# A minibinder at a tryptophan-bearing helix of a PTS EIIB protein

A tryptophan stood near the start of a short helix in the target, a PTS EIIB type-4 domain-containing protein from Gemmatimonadota. Glutamates flanked it, and a leucine and a methionine followed along the same helical face. An 89-residue minibinder was modelled against this surface. Every structure and every effect on binding described here came from computation, so each is a plausible estimate rather than a measurement.

Target sequence, possibly one domain of the protein: MSVELFRIDDRLIHGQVVVGWGQPLGIAFIVLVDDDVRSSEWEQELYRMGVPPDVSVIFADVQEGIAQLAAWQADGRRGIVLTGDIGAMARLVEGTHAVETVNVGGIHFREGRRERLRYVYLSDAEAAALARLGEHGVEVTAQDVPTGRRVPLAELVT

Starting binder: DDEERFLRMLDRIRDALEFAVYEIKENEDEEEYEEYYEEFIEKFVRILMKGIRELFKENGNAPFPDDEDYEKLKEAAYKFVLEIIKEFL

Predicted structure:
């Protein structure tokens, strides 16, 4: 009962995660699954500064995430698992077969992406990747903050 | 490339500063926050200098500049952080 949220958010750790989700869910730890951040001391220090001192931050690459997810889910504390992109989350889902729901947070505009929601921009390939998660039984919804509307997968991929 | 990585670093620092300023404004009287900003500025400058040093090392540009050049870079980093904080006040 420990990982309350699996979220894709291309800003990784920021106010929507810490205050928007972390406080209402009573989060005691955040796992940031990102290959680049895992090898970057300055980014780790930066993200740690943005999180309250009583919240633990764990940095992992995707392979470590696959290996450690069961331990995080067995933790007695509540947590969030974050990735910065759909691909990393898909690898985590496929590598563990233990993720039942995925929250889509902010994904910013970039060339080749089309607006799906005010806060979600996806290329056709990225939309197809989310659709494949749904086809494999993962409940995918977009929701920027807990009080916001939960947007079903169909609205993201059509 | 190195310029793109440097700009990404600055964007991440900017995002973190925005959030930090927001938290200070939510929890402190205006008259007291200058003292808190000084402490924040020093922390962020230290992180920025570490990030620059990591970029130097990854590009094979070791050693880091001498003490005089280091102090000039630190001073520029200080101004950068301060300008961002003022932008969000």
């Amino acid at each position: 009962m420990s990982v309350e949220l699996f979220r894709i958010d291309d800003r990784l750790i920021h106010g929507q995660v810490v205050v928007g989700w972390g406080q209402p869910l009573g989060i005691a730890f955040i796992v940031l699954v990102d290959d680049d951040v895992r090898s970057s001391e300055w980014e780790q220090e930066l993200y740690r500064m943005g999180v309250p001192p009583d919240v633990s931050v764990i940095f992992a690459d995707v392979q470590e995430g696959i290996a450690q997810l069961a331990a995080w889910q067995a933790d007695g504390r509540r947590g969030i698992v974050l990735t910065g992109d759909i691909g990393a989350m898909a690898r985590l889902v496929e590598g563990t077969h233990a993720v039942e729901t995925v929250n889509v947070g902010g994904i910013h505009f970039r060339e080749g992406r089309r607006e799906r929601l005010r806060y979600v921009y996806l290329s056709d390939a990225e939309a197809a990747a989310l659709a494949r998660l749904g086809e494999h039984g993962v409940e995918v919804t977009a929701q920027d903050v807990p009080t916001g509307r939960r947007v079903p997968l169909a609205e993201l991929v059509t | 490339d190195d310029e793109e990585r440097f700009l990404r670093m600055l964007d991440r620092i900017r995002d973190a500063l925005e959030f930090a300023v927001y938290e200070i404004k939510e929890n402190e009287d205006e008259e007291e926050y200058e003292e808190y900003y000084e402490e924040f500025i020093e922390k962020f400058v230290r992180i920025l200098m570490k990030g620059i040093r990591e970029l130097f090392k990854e590009n094979g540009n070791a050693p880091f500049p001498d003490d005089e050049d280091y102090e000039k870079l630190k001073e520029a980093a200080y101004k950068f952080v301060l300008e961002i904080i003022k932008e969000f006040l």

At the outset, the binder's helix 1 laid M9, R12 and I13 against target W42, while helix 2 brought F44 and I47 against target L46 and M49. A script chose the replacements. Each mutant was made from, and compared with, the best design so far, called the template.

## Around the tryptophan and along the binder's helices

G51→W was predicted to make the binder less sticky toward the target. The glycine, in helix 2, had only grazed target W42, and the mutant could not be placed on the target with confidence. A bulky indole probably found too little room where there had been no side chain.

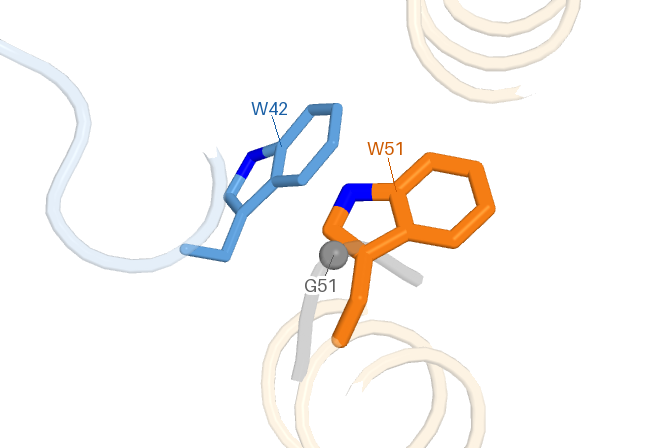
G51→W beside target W42, with the old side chain in gray, the new one in orange and the target in blue. The close-ups each come from a single predicted structure, whose polar contacts are dashed; a bond that most other predictions lack is treated as absent in the text.

With K50→T, the modelled binder appeared to bind about as tightly as the template. This helix 2 lysine had formed a salt bridge with target E45. No reliable pose emerged for the mutant, but threonine carries no charge, so the bridge seemed dispensable.

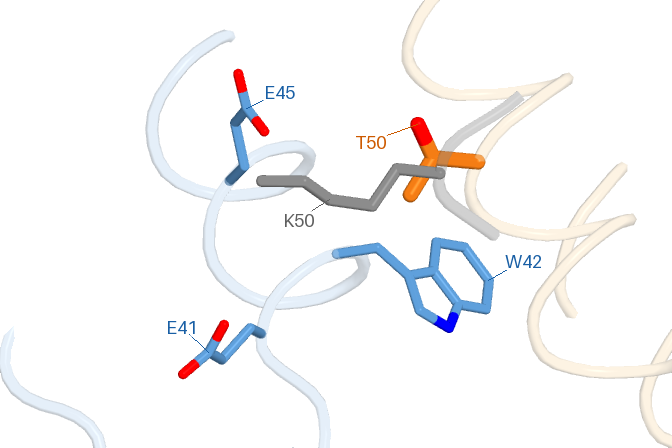
K50→T with target E41, W42 and E45.

The F19→Q + K50→F mutant showed essentially unchanged predicted binding. In the template, F19 on helix 1 had rested against target G15 and V19, and K50 had paired with target E45. The new contacts were uncertain, and the replacements could have been individually neutral or have offset each other.

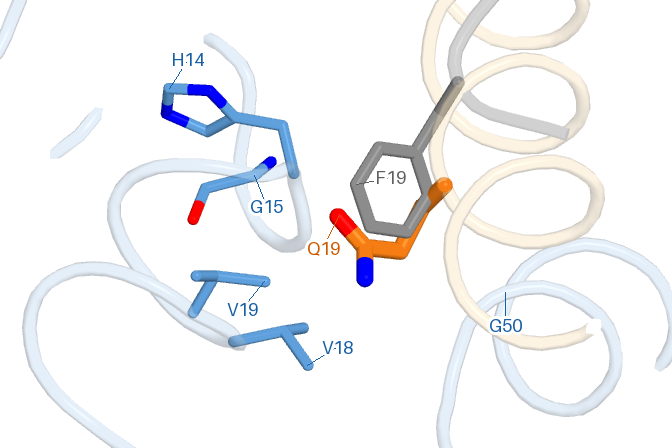
F19→Q among target H14, G15, V18, V19 and G50.

For Y36→L, the computed outcome against the template was a wash. The tyrosine, in helix 2, had made no steady contact with the target. That fitted the indifference to leucine, although the mutant's own placement was unresolved.

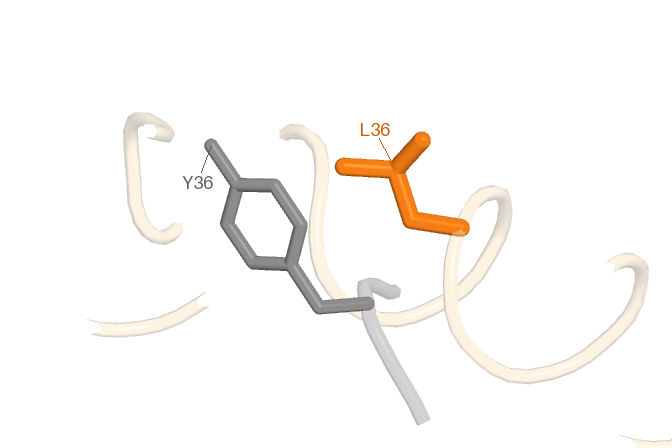
Y36→L, with no target residue near enough to be drawn.

E54→R was expected to leave the binder less sticky. The helix 2 glutamate had leaned on target W42 and hydrogen-bonded to its backbone, despite lying near the like charge of target E41. Arginine might have relieved that repulsion, but it gave no dependable pose. Backbone amides near the start of a helix often welcome an acceptor, so a long, positive side chain may have been a poor match.

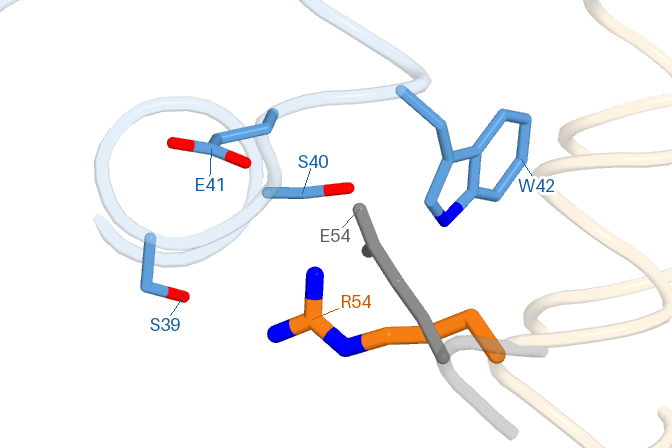
E54→R near target S39, S40, E41 and W42.

With L17→I + E54→D, the binder appeared in the prediction to hold on about as tightly as before. L17, in helix 1, had no steady partner on the target, while aspartate kept the charge of E54 on a shorter side chain. Whether it still reached target W42 could not be established. The starting design remained the template.

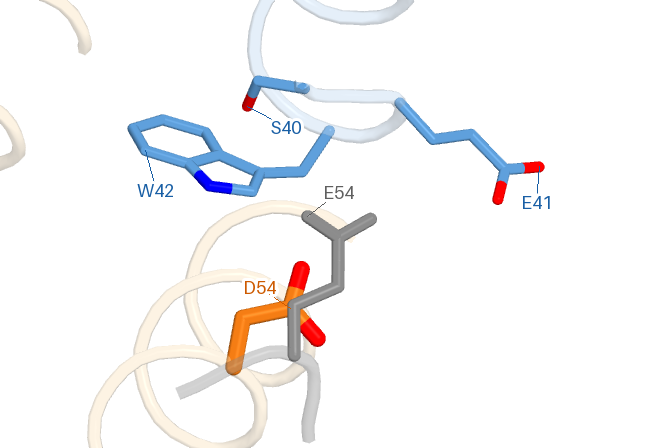
E54→D near target S40, E41 and W42.

## Helix 1 and the target's loop

The R12→Q mutant showed about the same computed binding as the template. The arginine had lain against target W42, formed a salt bridge with E43 and hydrogen-bonded to Y47. Glutamine settled against target L46 and Y47 instead. Binder R5 picked up a salt bridge to target E43, perhaps in compensation, while binder I47 lost its contact with W42.

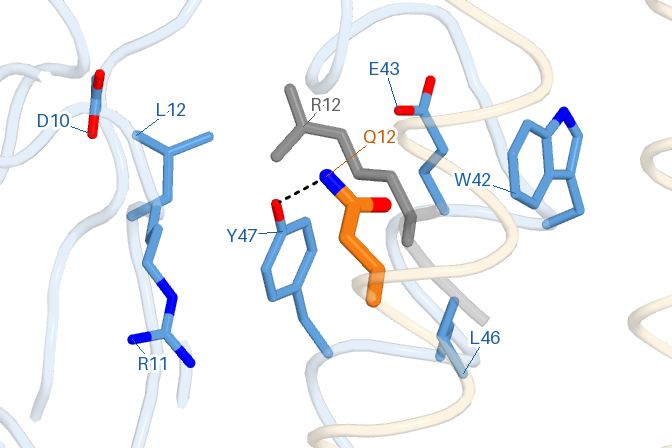
R12→Q among target D10, R11, L12, W42, E43, L46 and Y47.

The predicted outcome for F19→A was a loss. The phenyl ring had covered target G15 and V19, and the alanine mutant had no trustworthy pose. A glycine leaves a helix surface open for a partner's side chain to lie on, and a methyl group was probably too short to use it. The longer glutamine had been tolerated here, though only alongside another replacement.

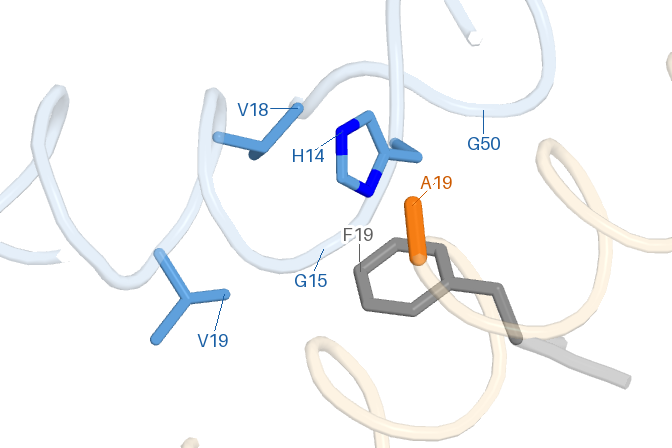
F19→A among target H14, G15, V18, V19 and G50.

A16→Q rendered the modelled binder far stickier toward the target. From helix 1, alanine had reached only target L46. Glutamine kept that contact, extended to target Y47 and hydrogen-bonded to the backbone of target I13, in the loop. Binder F19 also gained contact with target H14.

Glutamine seemed to suit both aspects of this spot, with methylene groups for the nonpolar side chains and a terminal amide for the backbone beyond them. Because hydrogen bonds are directional, this one may also have helped fix the binder's orientation. The mutant became the template.

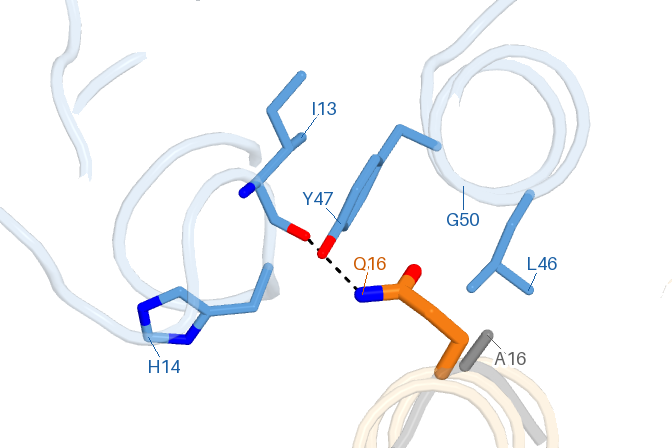
A16→Q with target I13, H14, L46, Y47 and G50.

## The rim and the middle of the site

With E54→S, the binder was predicted to bind about as tightly as the new template. Serine merely brushed target W42, giving up glutamate's packing and backbone hydrogen bond, but it also removed the negative charge near target E41. Binder I13 lost contact with target W42, and binder F19 with target H14. Relief of repulsion may have balanced these losses.

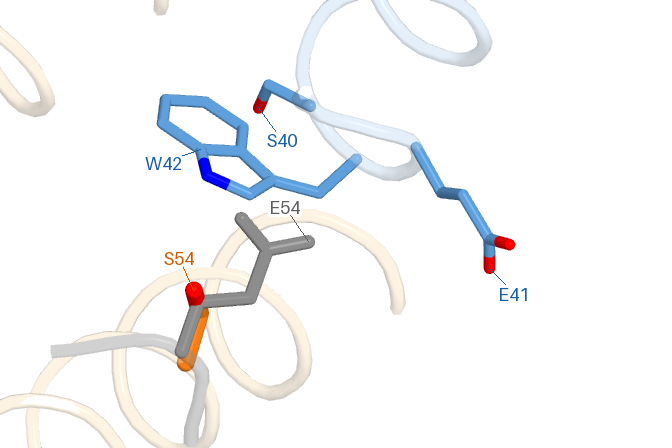
E54→S near target S40, E41 and W42.

The Q16→S mutant showed greatly reduced predicted binding, and no credible pose was found. Serine can form hydrogen bonds, but it was presumably too short to span target L46 and Y47 and reach the backbone of target I13, as glutamine had. Taken with alanine, it suggested that this position needed length, and that polarity alone was insufficient.

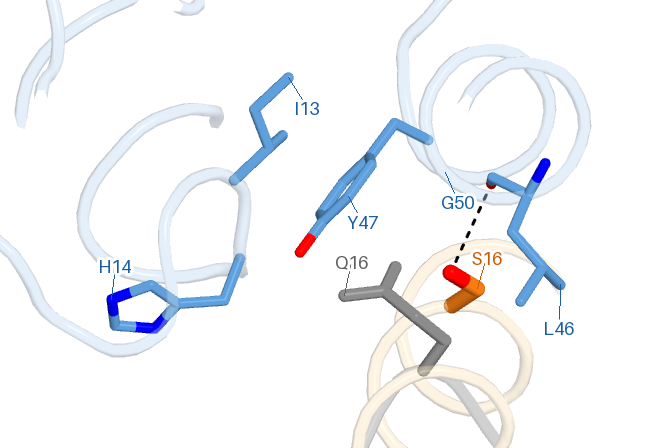
Q16→S with target I13, H14, L46, Y47 and G50.

Against the template, E54→L came out as a computed loss. Leucine still lay against target W42 without glutamate's hydrogen bond, and binder I47 gained a backbone hydrogen bond to W42. Since serine had shed glutamate's bond harmlessly, the contacts did not fully explain the result. A nonpolar side chain may simply have been ill suited to this polar rim.

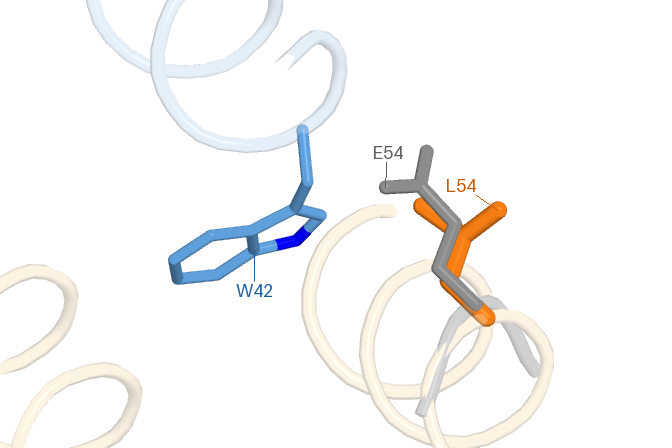
E54→L beside target W42, with the old binder laid onto the new pose.

E23→R + K50→M made the binder stickier in the prediction. On helix 1, E23 had scarcely met target V19, whereas arginine hydrogen-bonded to the backbone of target G50. On helix 2, methionine traded lysine's salt bridge with target E45 for packing against E41, W42 and E45.

Arginine is a far-reaching donor for backbone carbonyls, and flexible methionine can fit against both an indole and the methylene groups of glutamates. Either or both could have contributed, as neither was tried alone. The pair was carried forward into the template.

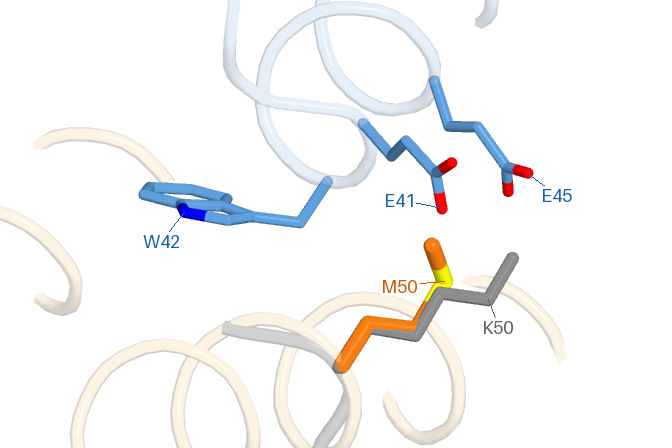
K50→M with target E41, W42 and E45.

## The flanks of the hydrophobic strip

With R12→W, the modelled binder appeared to bind far less tightly. In this template, the helix 1 arginine had been hydrogen-bonded to the backbone of target D10. The mutant could not be positioned reliably. A rigid indole may have fitted poorly between the target's loop and helix, where slender polar side chains had been accommodated.

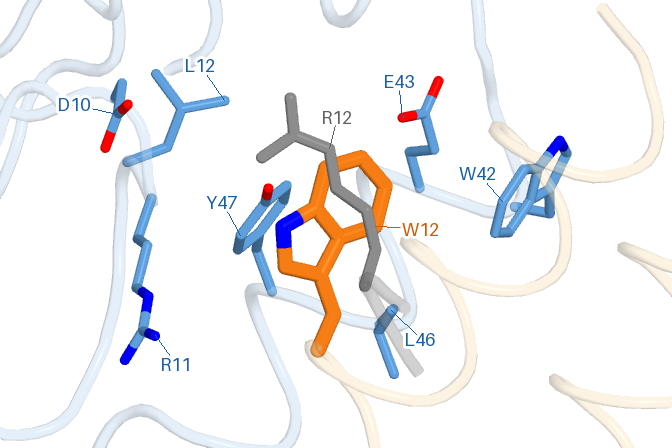
R12→W among target D10, R11, L12, W42, E43, L46 and Y47.

The F40→Q mutant showed improved predicted binding. Phenylalanine, on helix 2, had pressed against target M49, which glutamine only skimmed, and binder R23 lost its hydrogen bond to the backbone of target G50. These changes did not account for the gain, although a polar residue might have been better suited to the edge of the interface. This mutant became the template.

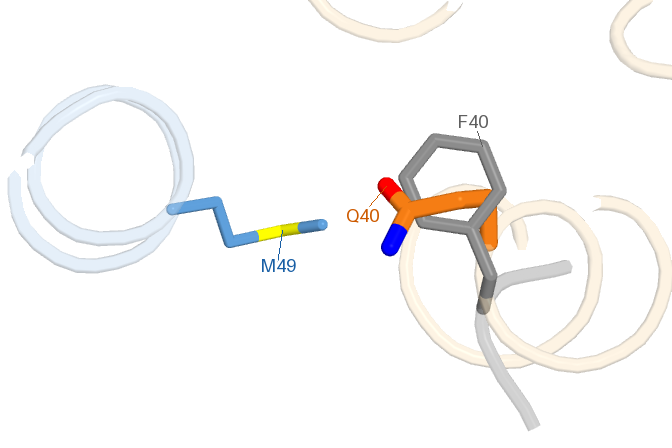
F40→Q beside target M49.

For R12→I, the computed outcome was a large loss. By now the arginine had only glancing contact with target L12, W42, E43, L46 and Y47. Isoleucine nestled against target L46 and Y47, but binder Q16 lost its contact with Y47, and binder I13 its contact with target W42. The branched side chain may have gained its own packing at the expense of more useful neighbours.

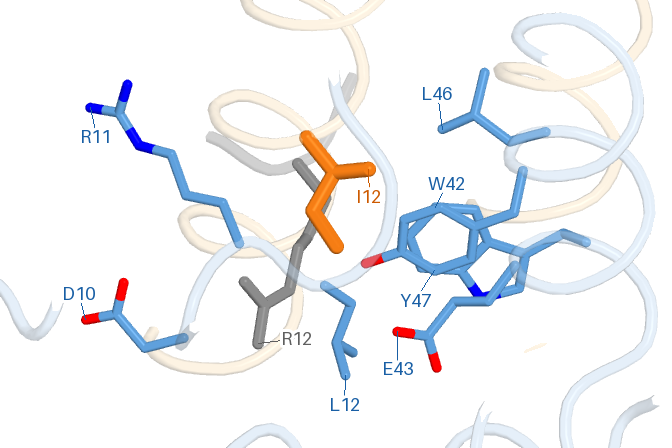
R12→I among target D10, R11, L12, W42, E43, L46 and Y47.

## The interface as a whole

The best design carried A16→Q + E23→R + F40→Q + K50→M. It had a confidently modelled interface and was predicted to bind far better than the starting design.

Final binder: DDEERFLRMLDRIRDQLEFAVYRIKENEDEEEYEEYYEEQIEKFVRILMMGIRELFKENGNAPFPDDEDYEKLKEAAYKFVLEIIKEFL

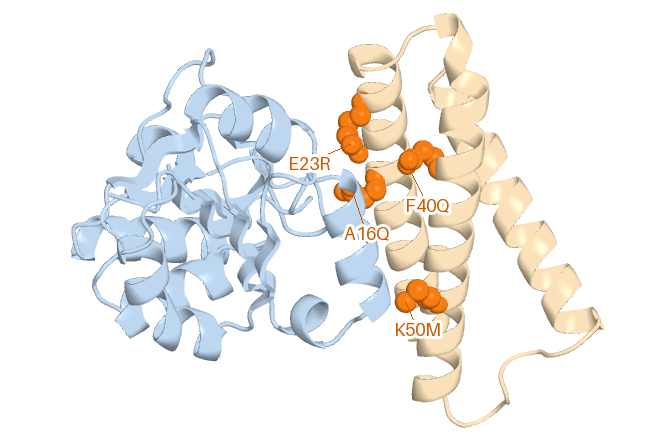
The final complex, with the target in pale blue, the binder in pale orange and the side chains that differ from the start as orange spheres.

The predictions favored a binder that covered the target's W42, L46 and M49 with nonpolar side chains, here M9, I13, F44, I47 and M50, and reached the target's backbone with long polar ones. The clearest preference was for glutamine at binder position 16, bonded to the backbone of target I13. Binder F19 spread across target H14, G15, V18, V19 and G50. Around this core, binder R23 finally bonded to the backbone of target M49, binder D15 formed a salt bridge with target R11, and binder E54 hydrogen-bonded to target S40 and W42.

At the binder's margins, the predictions favored glutamine over phenylalanine at 40, an acidic or small polar residue at 54, and a flexible polar one at 12, although glutamine was tried there only in the starting design. They did not require a salt bridge at 50. They disfavored alanine or serine at 16, alanine at 19, tryptophan at 51, arginine or leucine at 54, and tryptophan or isoleucine at 12.